Student: The target is a VOC domain-containing protein, and the site is a stretch of its strands together with nearby loops.

The target sequence is: MNNVINWFEIPVADMDRAVAFYEPVMQVSLRRETMDCAELAVFPHQDPAPGGALAKFEGIAPSAQGAIIYLHTDHLAATLERVASAGGACVFGPLTLPNDIGTIALFTDSEGNRVGLHQPA

The starting minibinder is: DEEYYIKLAERLRRRARSPRNIKLAREARAFLVEAKGSTDPENKIAALIMGNIGIAELQKRLQ

The predicted pose of the binder on its target:
Amino acid sequence: MNNVINWFEIPVADMDRAVAFYEPVMQVSLRRETMDCAELAVFPHQDPAPGGALAKFEGIAPSAQGAIIYLHTDHLAATLERVASAGGACVFGPLTLPNDIGTIALFTDSEGNRVGLHQPA
Amino acid sequence: DEEYYIKLAERLRRRARSPRNIKLAREARAFLVEAKGSTDPENKIAALIMGNIGIAELQKRLQ
């Protein structure tokens, strides 16, 4: 089955800072790839979910006004506590959606991106 | 396909004059070779992205 999203990227300005934010927030280890003109820090993959990375290269920049990527969590409130501890901030929600869709929130990450969280029902 | 971009990286390598550009061409090629050999879809996607970014940057530098 093909999803509409095959890969996502979250722009970063400082990869060391972004990795230090996202690893504790999402409780994952990121795999870094680097070359002269680009850096990625790749999130762990688990089928069937699409994979993605923190990304730094010319032509992308963090933004609080761009597309919103919703990251998965089983424990949204605890994740938001880790966001706050890592220096980010919840800027919307938590909001429980109808029809057993689950609960969402938005936070500002270390780079200034607006990022979502979704805890399925 | 990966082989097309590997050959492109090799052609750009031959045009590169600076050590920095030669290194970039070799790095881009290495990521594309890694992508061709990868059976893990996420590693393959990440490697393809890195390789293609390197090619695009090198094409820009060598214009």

How should I read the comparisons between its mutants?

Tutor: All structures and outcomes here are computed predictions, so real binding may differ. Each mutant is made from the best design so far and compared with it. We begin with the starting design, which the prediction cannot place on the target with confidence.

Student: What happens to binding when the binder carries Glu42Ser?

Tutor: Binding probably improves. The binder now takes a defined position, with Ser42 in its third helix resting against target His45. A short, uncharged side chain may fit beside this target loop better than a long, acidic one. This mutant becomes the best design so far.

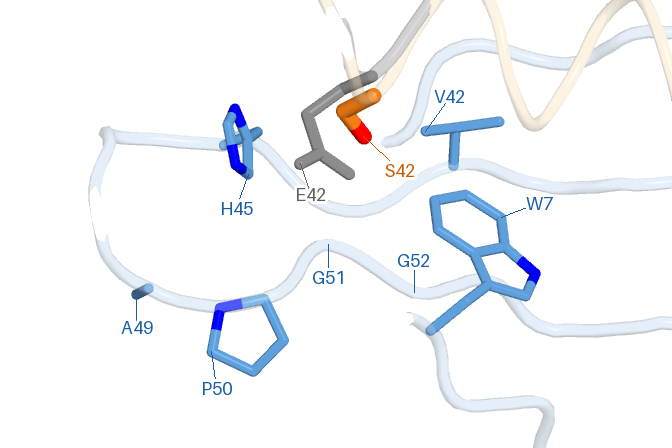
Glu42Ser, with the old side chain in gray, the new one in orange, and target residues including Trp7, His45 and Gly51 in blue. Dashes in these pictures mark polar contacts in a single prediction; the discussion ignores those that don't recur across predictions.

Student: Can you tell me whether Ser42Thr damages the interface?

Tutor: No, binding likely holds. Threonine still touches target His45, adds a hydrogen bond to it and reaches target Trp7, while binder Met50 loses contact with target Glu39. An extra methyl group seems tolerable without being an advantage, so Ser42 stays.

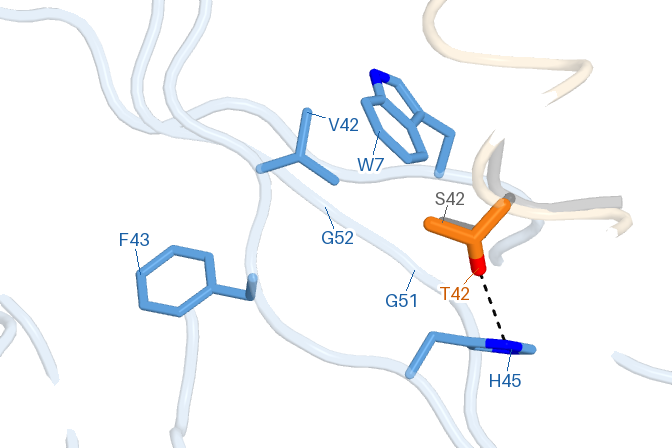
Ser42Thr beside target Trp7, His45 and Gly51.

Student: If the binder carried Ser42Tyr, would its binding get stronger?

Tutor: No, it is predicted to weaken instead. Serine sits against target His45, but with tyrosine the binder has no reliable placement. Both carry a hydroxyl, so the bulky ring is the likely problem.

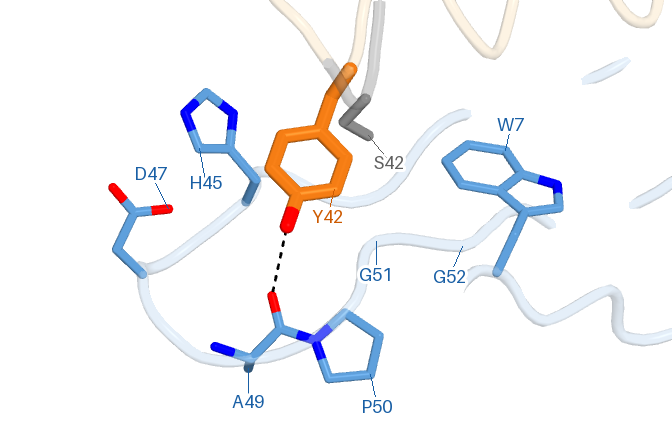
Ser42Tyr with target Trp7, His45, Asp47 and Pro50.

Student: Would you label Arg20Asn a gain, a loss or neutral?

Tutor: Neutral, as predicted. Arg20, in the binder's second helix, lies against target Asp36 and forms a salt bridge with it, whereas asparagine makes no lasting contact. That charge pair apparently adds little, as is common where water competes for the charges. Arg20 is kept.

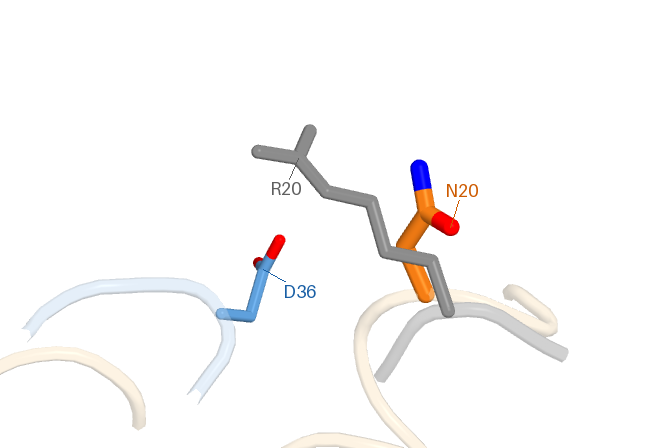
Arg20Asn and target Asp36.

Student: How do you judge Glu57Trp: does binding drop?

Tutor: Yes, it is expected to drop. Glu57, in the third helix, touches target Cys37 and sits near the like charge of target Glu58. Tryptophan would remove that repulsion, yet the binder's position becomes uncertain. Perhaps these loops cannot accommodate so large a ring.

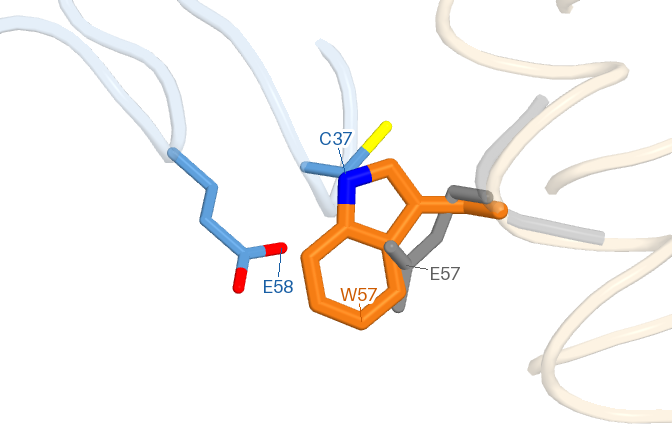
Glu57Trp near target Cys37 and Glu58.

Student: What does Met50Thr do to binding?

Tutor: Binding probably deteriorates. From the third helix, Met50 spreads across target Glu33, Thr34, Met35, Ala38, Glu39 and Leu40. With threonine, no convincing complex emerges. A short, branched, polar residue probably cannot cover these strands as flexible, hydrophobic methionine does.

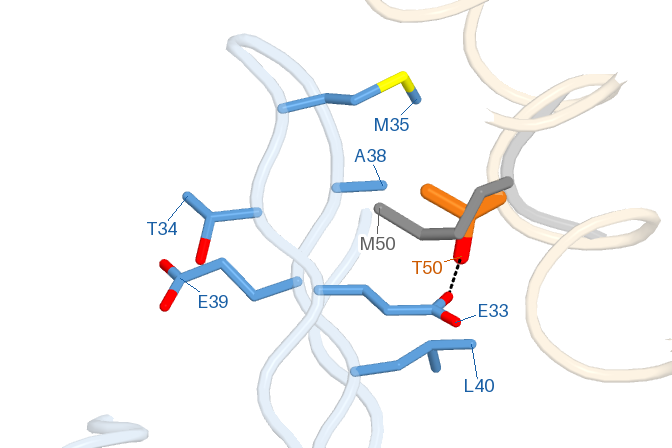
Met50Thr with target residues including Glu33, Met35, Ala38 and Leu40.

Student: Does Ile45Phe harm the interface?

Tutor: No, binding likely holds. Either residue leans on target Trp7 from the third helix. Hydrophobic contact seems sufficient here, with no evident benefit from an aromatic ring, and Ile45 remains.

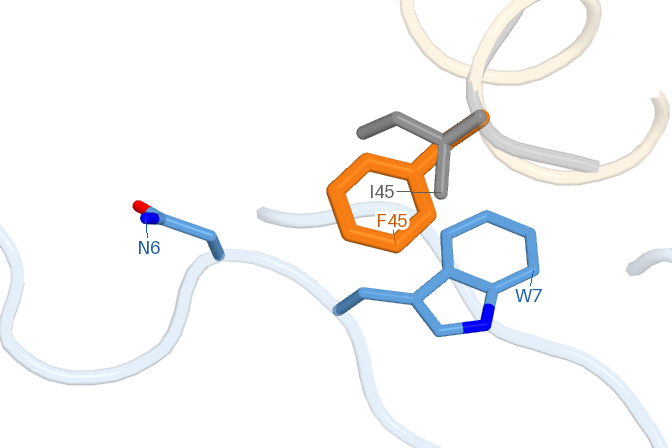
Ile45Phe beside target Asn6 and Trp7.

Student: Would Gly54Met make binding stronger?

Tutor: No, the prediction is that it would weaken greatly. Gly54, also in the third helix, only grazes target Met35 and Cys37, and the mutant cannot be placed with any certainty. I infer that the helix passes too close to its surroundings to leave room for methionine.

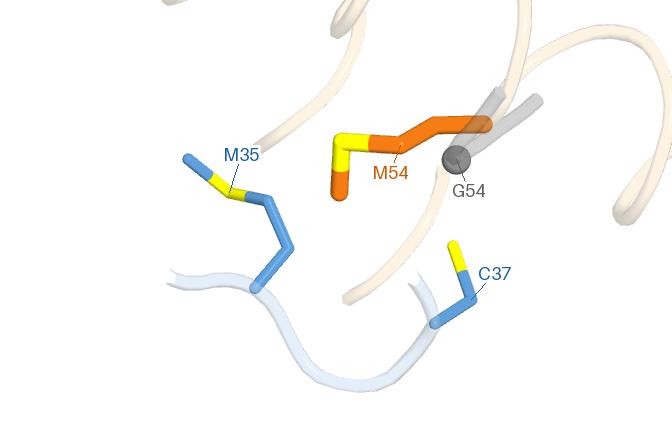
Gly54Met facing target Met35 and Cys37.

Student: Is Leu24Val + Asp40His + Ser42Leu + Ile53Phe a gain, a loss or neutral?

Tutor: A large predicted loss. Beforehand, binder Leu24 in the second helix touches target Met35 and Cys37. Binder Asp40, in a loop, brushes target His45, which Ser42 also contacts. Ile53 in the third helix meets target Met35, Ala38 and Phe57. Afterward there is no dependable arrangement to inspect. Leucine at 42 fits the earlier trouble with larger residues there, but no single mutation can be blamed.

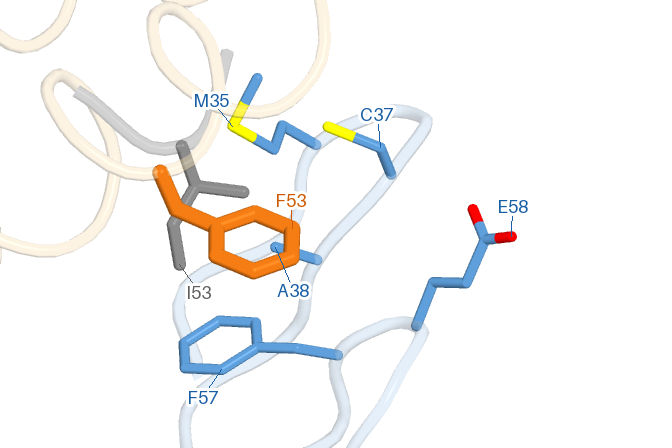
Ile53Phe, one of the combined mutations, with target Met35, Ala38 and Phe57.

Student: Judge Ala46Arg for me: does binding drop?

Tutor: No, predicted binding climbs. Alanine at this third-helix position reaches only target Trp7. Arginine keeps that contact, extends over target Leu40 and Val42, and forms a salt bridge with target Glu33. The added packing and charge pairing plausibly outweigh the nearby positive charge of target Arg31.

Elsewhere, binder Asp40 gains a hydrogen bond to target His45, while binder Asn43 loses one to target Arg31. Arg46 joins Ser42 in the best design so far.

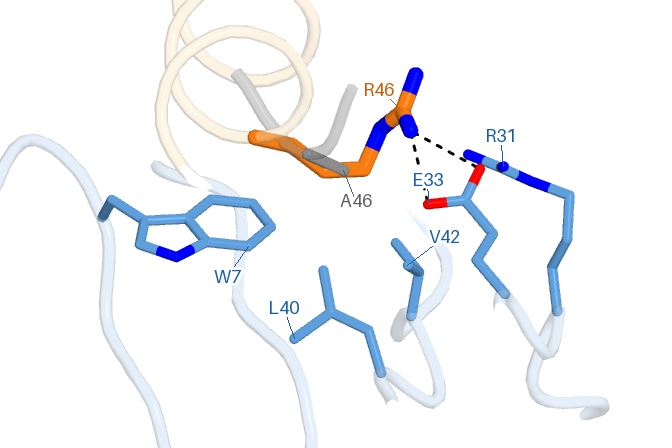
Ala46Arg among target Trp7, Arg31, Glu33, Leu40 and Val42.

Student: What happens when the binder carries Ile49Arg?

Tutor: Binding probably improves. Ile49, a helical turn further along, touches target Trp7. Arginine trades that for a salt bridge with target Glu9 and contact with target Phe57, which seems a good use of its charged tip and long stem. Binder Ser42 also gains a hydrogen bond to the backbone of target Asn6. Arg49 is carried forward.

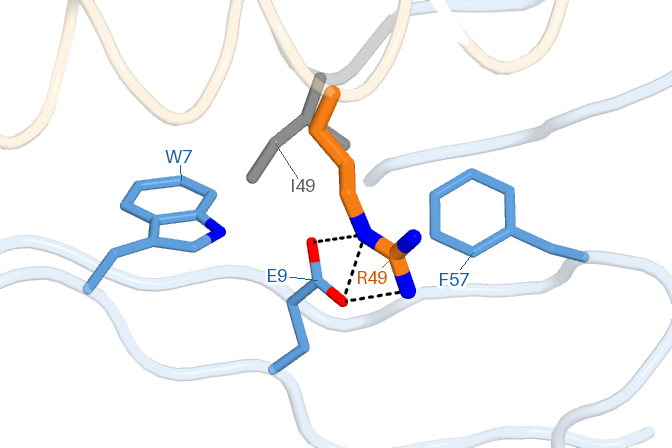
Ile49Arg with target Trp7, Glu9 and Phe57.

Student: Could you tell me whether Asp40Ser damages the interface?

Tutor: No, binding likely stays level. Binder Asp40 hydrogen bonds to target His45 but lies near the negative charge of target Asp47. Serine hydrogen bonds to that aspartate instead. The changes may simply balance, and Asp40 stays in the best design so far.

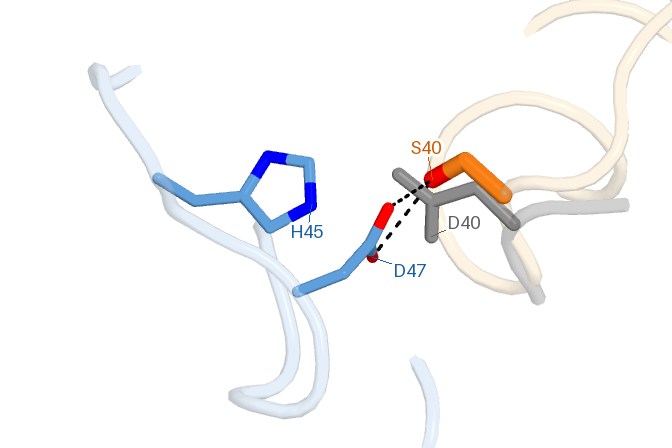
Asp40Ser near target His45 and Asp47.

Student: With Ser42Gln, would binding get stronger?

Tutor: No, it is expected to weaken sharply. Ser42 now hydrogen bonds to the target backbone at Asn6 and Gly51 while nestling against Trp7 and His45. Glutamine keeps target Gly51 and His45 and reaches Pro50, but loses Asn6 and Trp7. Binder Arg46 also loses target Leu40, and binder Met50 loses target Ala38, suggesting that the longer side chain shifts the helix.

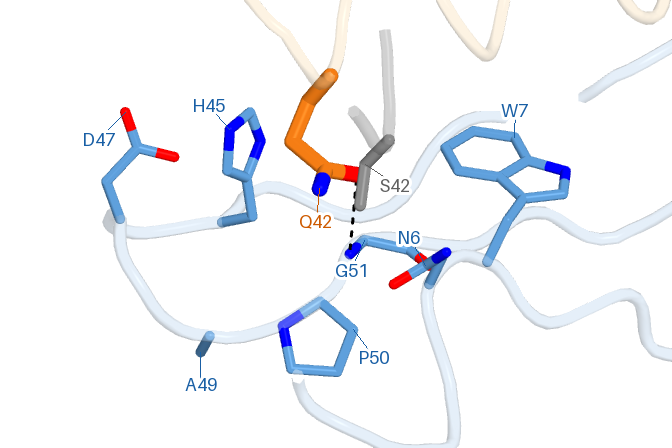
Ser42Gln with target Asn6, Trp7, His45, Pro50 and Gly51.

Student: How would you label Phe31Tyr + Asp40Ser + Pro41Val + Ile53Ala: gain, loss or neutral?

Tutor: A predicted gain. Phe31, in the second helix, touches target Glu33 and Met35; tyrosine keeps the methionine contact and hydrogen bonds to the glutamate. Ser40 again swaps target His45 for Asp47. At the start of the third helix, Val41 settles against target Asn6, which proline only skims. Ala53 touches target Phe57, as isoleucine does, and binder Arg49 adds packing against target Glu9.

Asp40Ser alone looks neutral, and the other mutations are not isolated, so the credit belongs to the set. All four enter the best design so far.

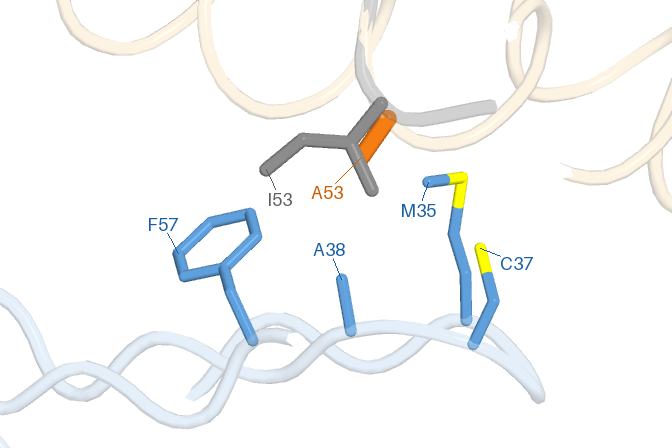
Ile53Ala, one of the combined mutations, with target Met35, Cys37, Ala38 and Phe57.

Student: What is your verdict on Arg46Tyr: does binding drop?

Tutor: Yes, modelled binding drops. Tyrosine still touches target Trp7 and Glu33 and hydrogen bonds to target Arg31, but gives up the Glu33 salt bridge and the contacts with target Leu40 and Val42. Binder Val41 and Ser42 also lose their hold on target Asn6. These losses appear to cost more than the new contacts return.

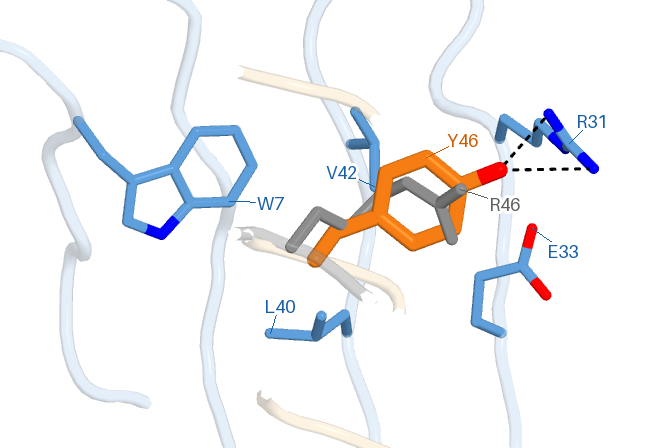
Arg46Tyr among target Trp7, Arg31, Glu33, Leu40 and Val42.

Student: What becomes of binding with Arg49Met?

Tutor: It probably deteriorates. Methionine preserves contact with target Phe57 but loses both the packing and the salt bridge with target Glu9. Since isoleucine also ranks below arginine here, the positive charge likely matters. Arg49 stays.

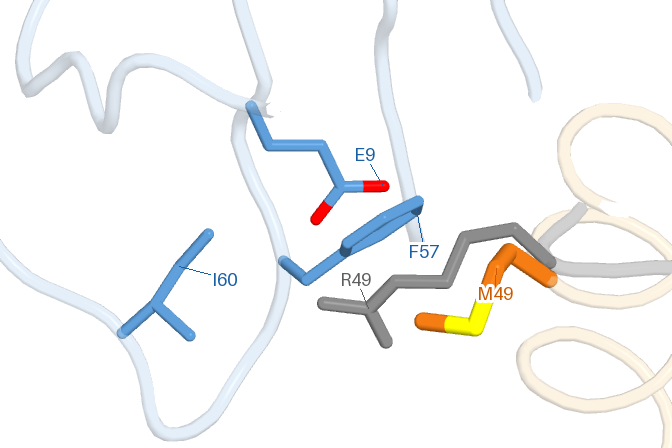
Arg49Met beside target Glu9, Phe57 and Ile60.

Student: Which design is best overall?

Tutor: The one carrying Phe31Tyr + Asp40Ser + Pro41Val + Glu42Ser + Ala46Arg + Ile49Arg + Ile53Ala. It ranks far above the start, and its interface is predicted with confidence.

Its sequence is: DEEYYIKLAERLRRRARSPRNIKLAREARAYLVEAKGSTSVSNKIRALRMGNAGIAELQKRLQ

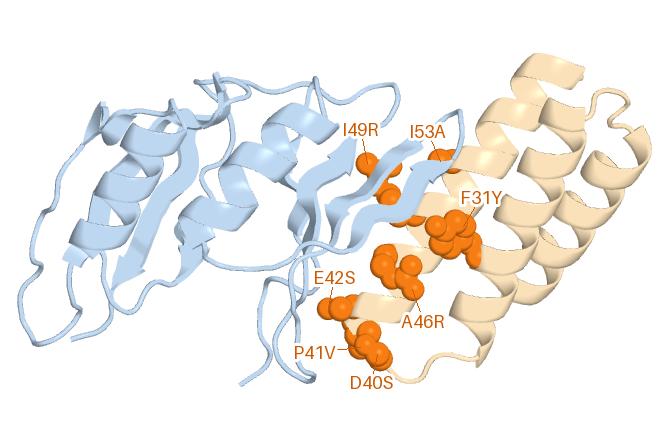
The whole final complex, with the target in pale blue, the binder in pale orange, and side chains that differ from the start as orange spheres.

Student: So what does this target want from a binder?

Tutor: The predictions favor an interface carried mainly by the binder's third helix. Position 42 suits a small hydroxyl-bearing residue, serine or threonine, beside target Trp7 and His45. Arginines at 46 and 49 pair with target Glu33 and Glu9 while covering hydrophobic neighbors, and methionine at 50 lies across target Met35, Ala38, Leu40 and Phe57. From the second helix, Leu24 and Tyr31 also cover target Met35, though their separate worth is unknown.

The salt bridge from binder position 20 looks dispensable, and position 45 accepts isoleucine or phenylalanine. The predictions argue against long or bulky side chains at 42, methionine in place of Gly54, tryptophan at 57, threonine at 50, and giving up the positive charge at 46 or 49.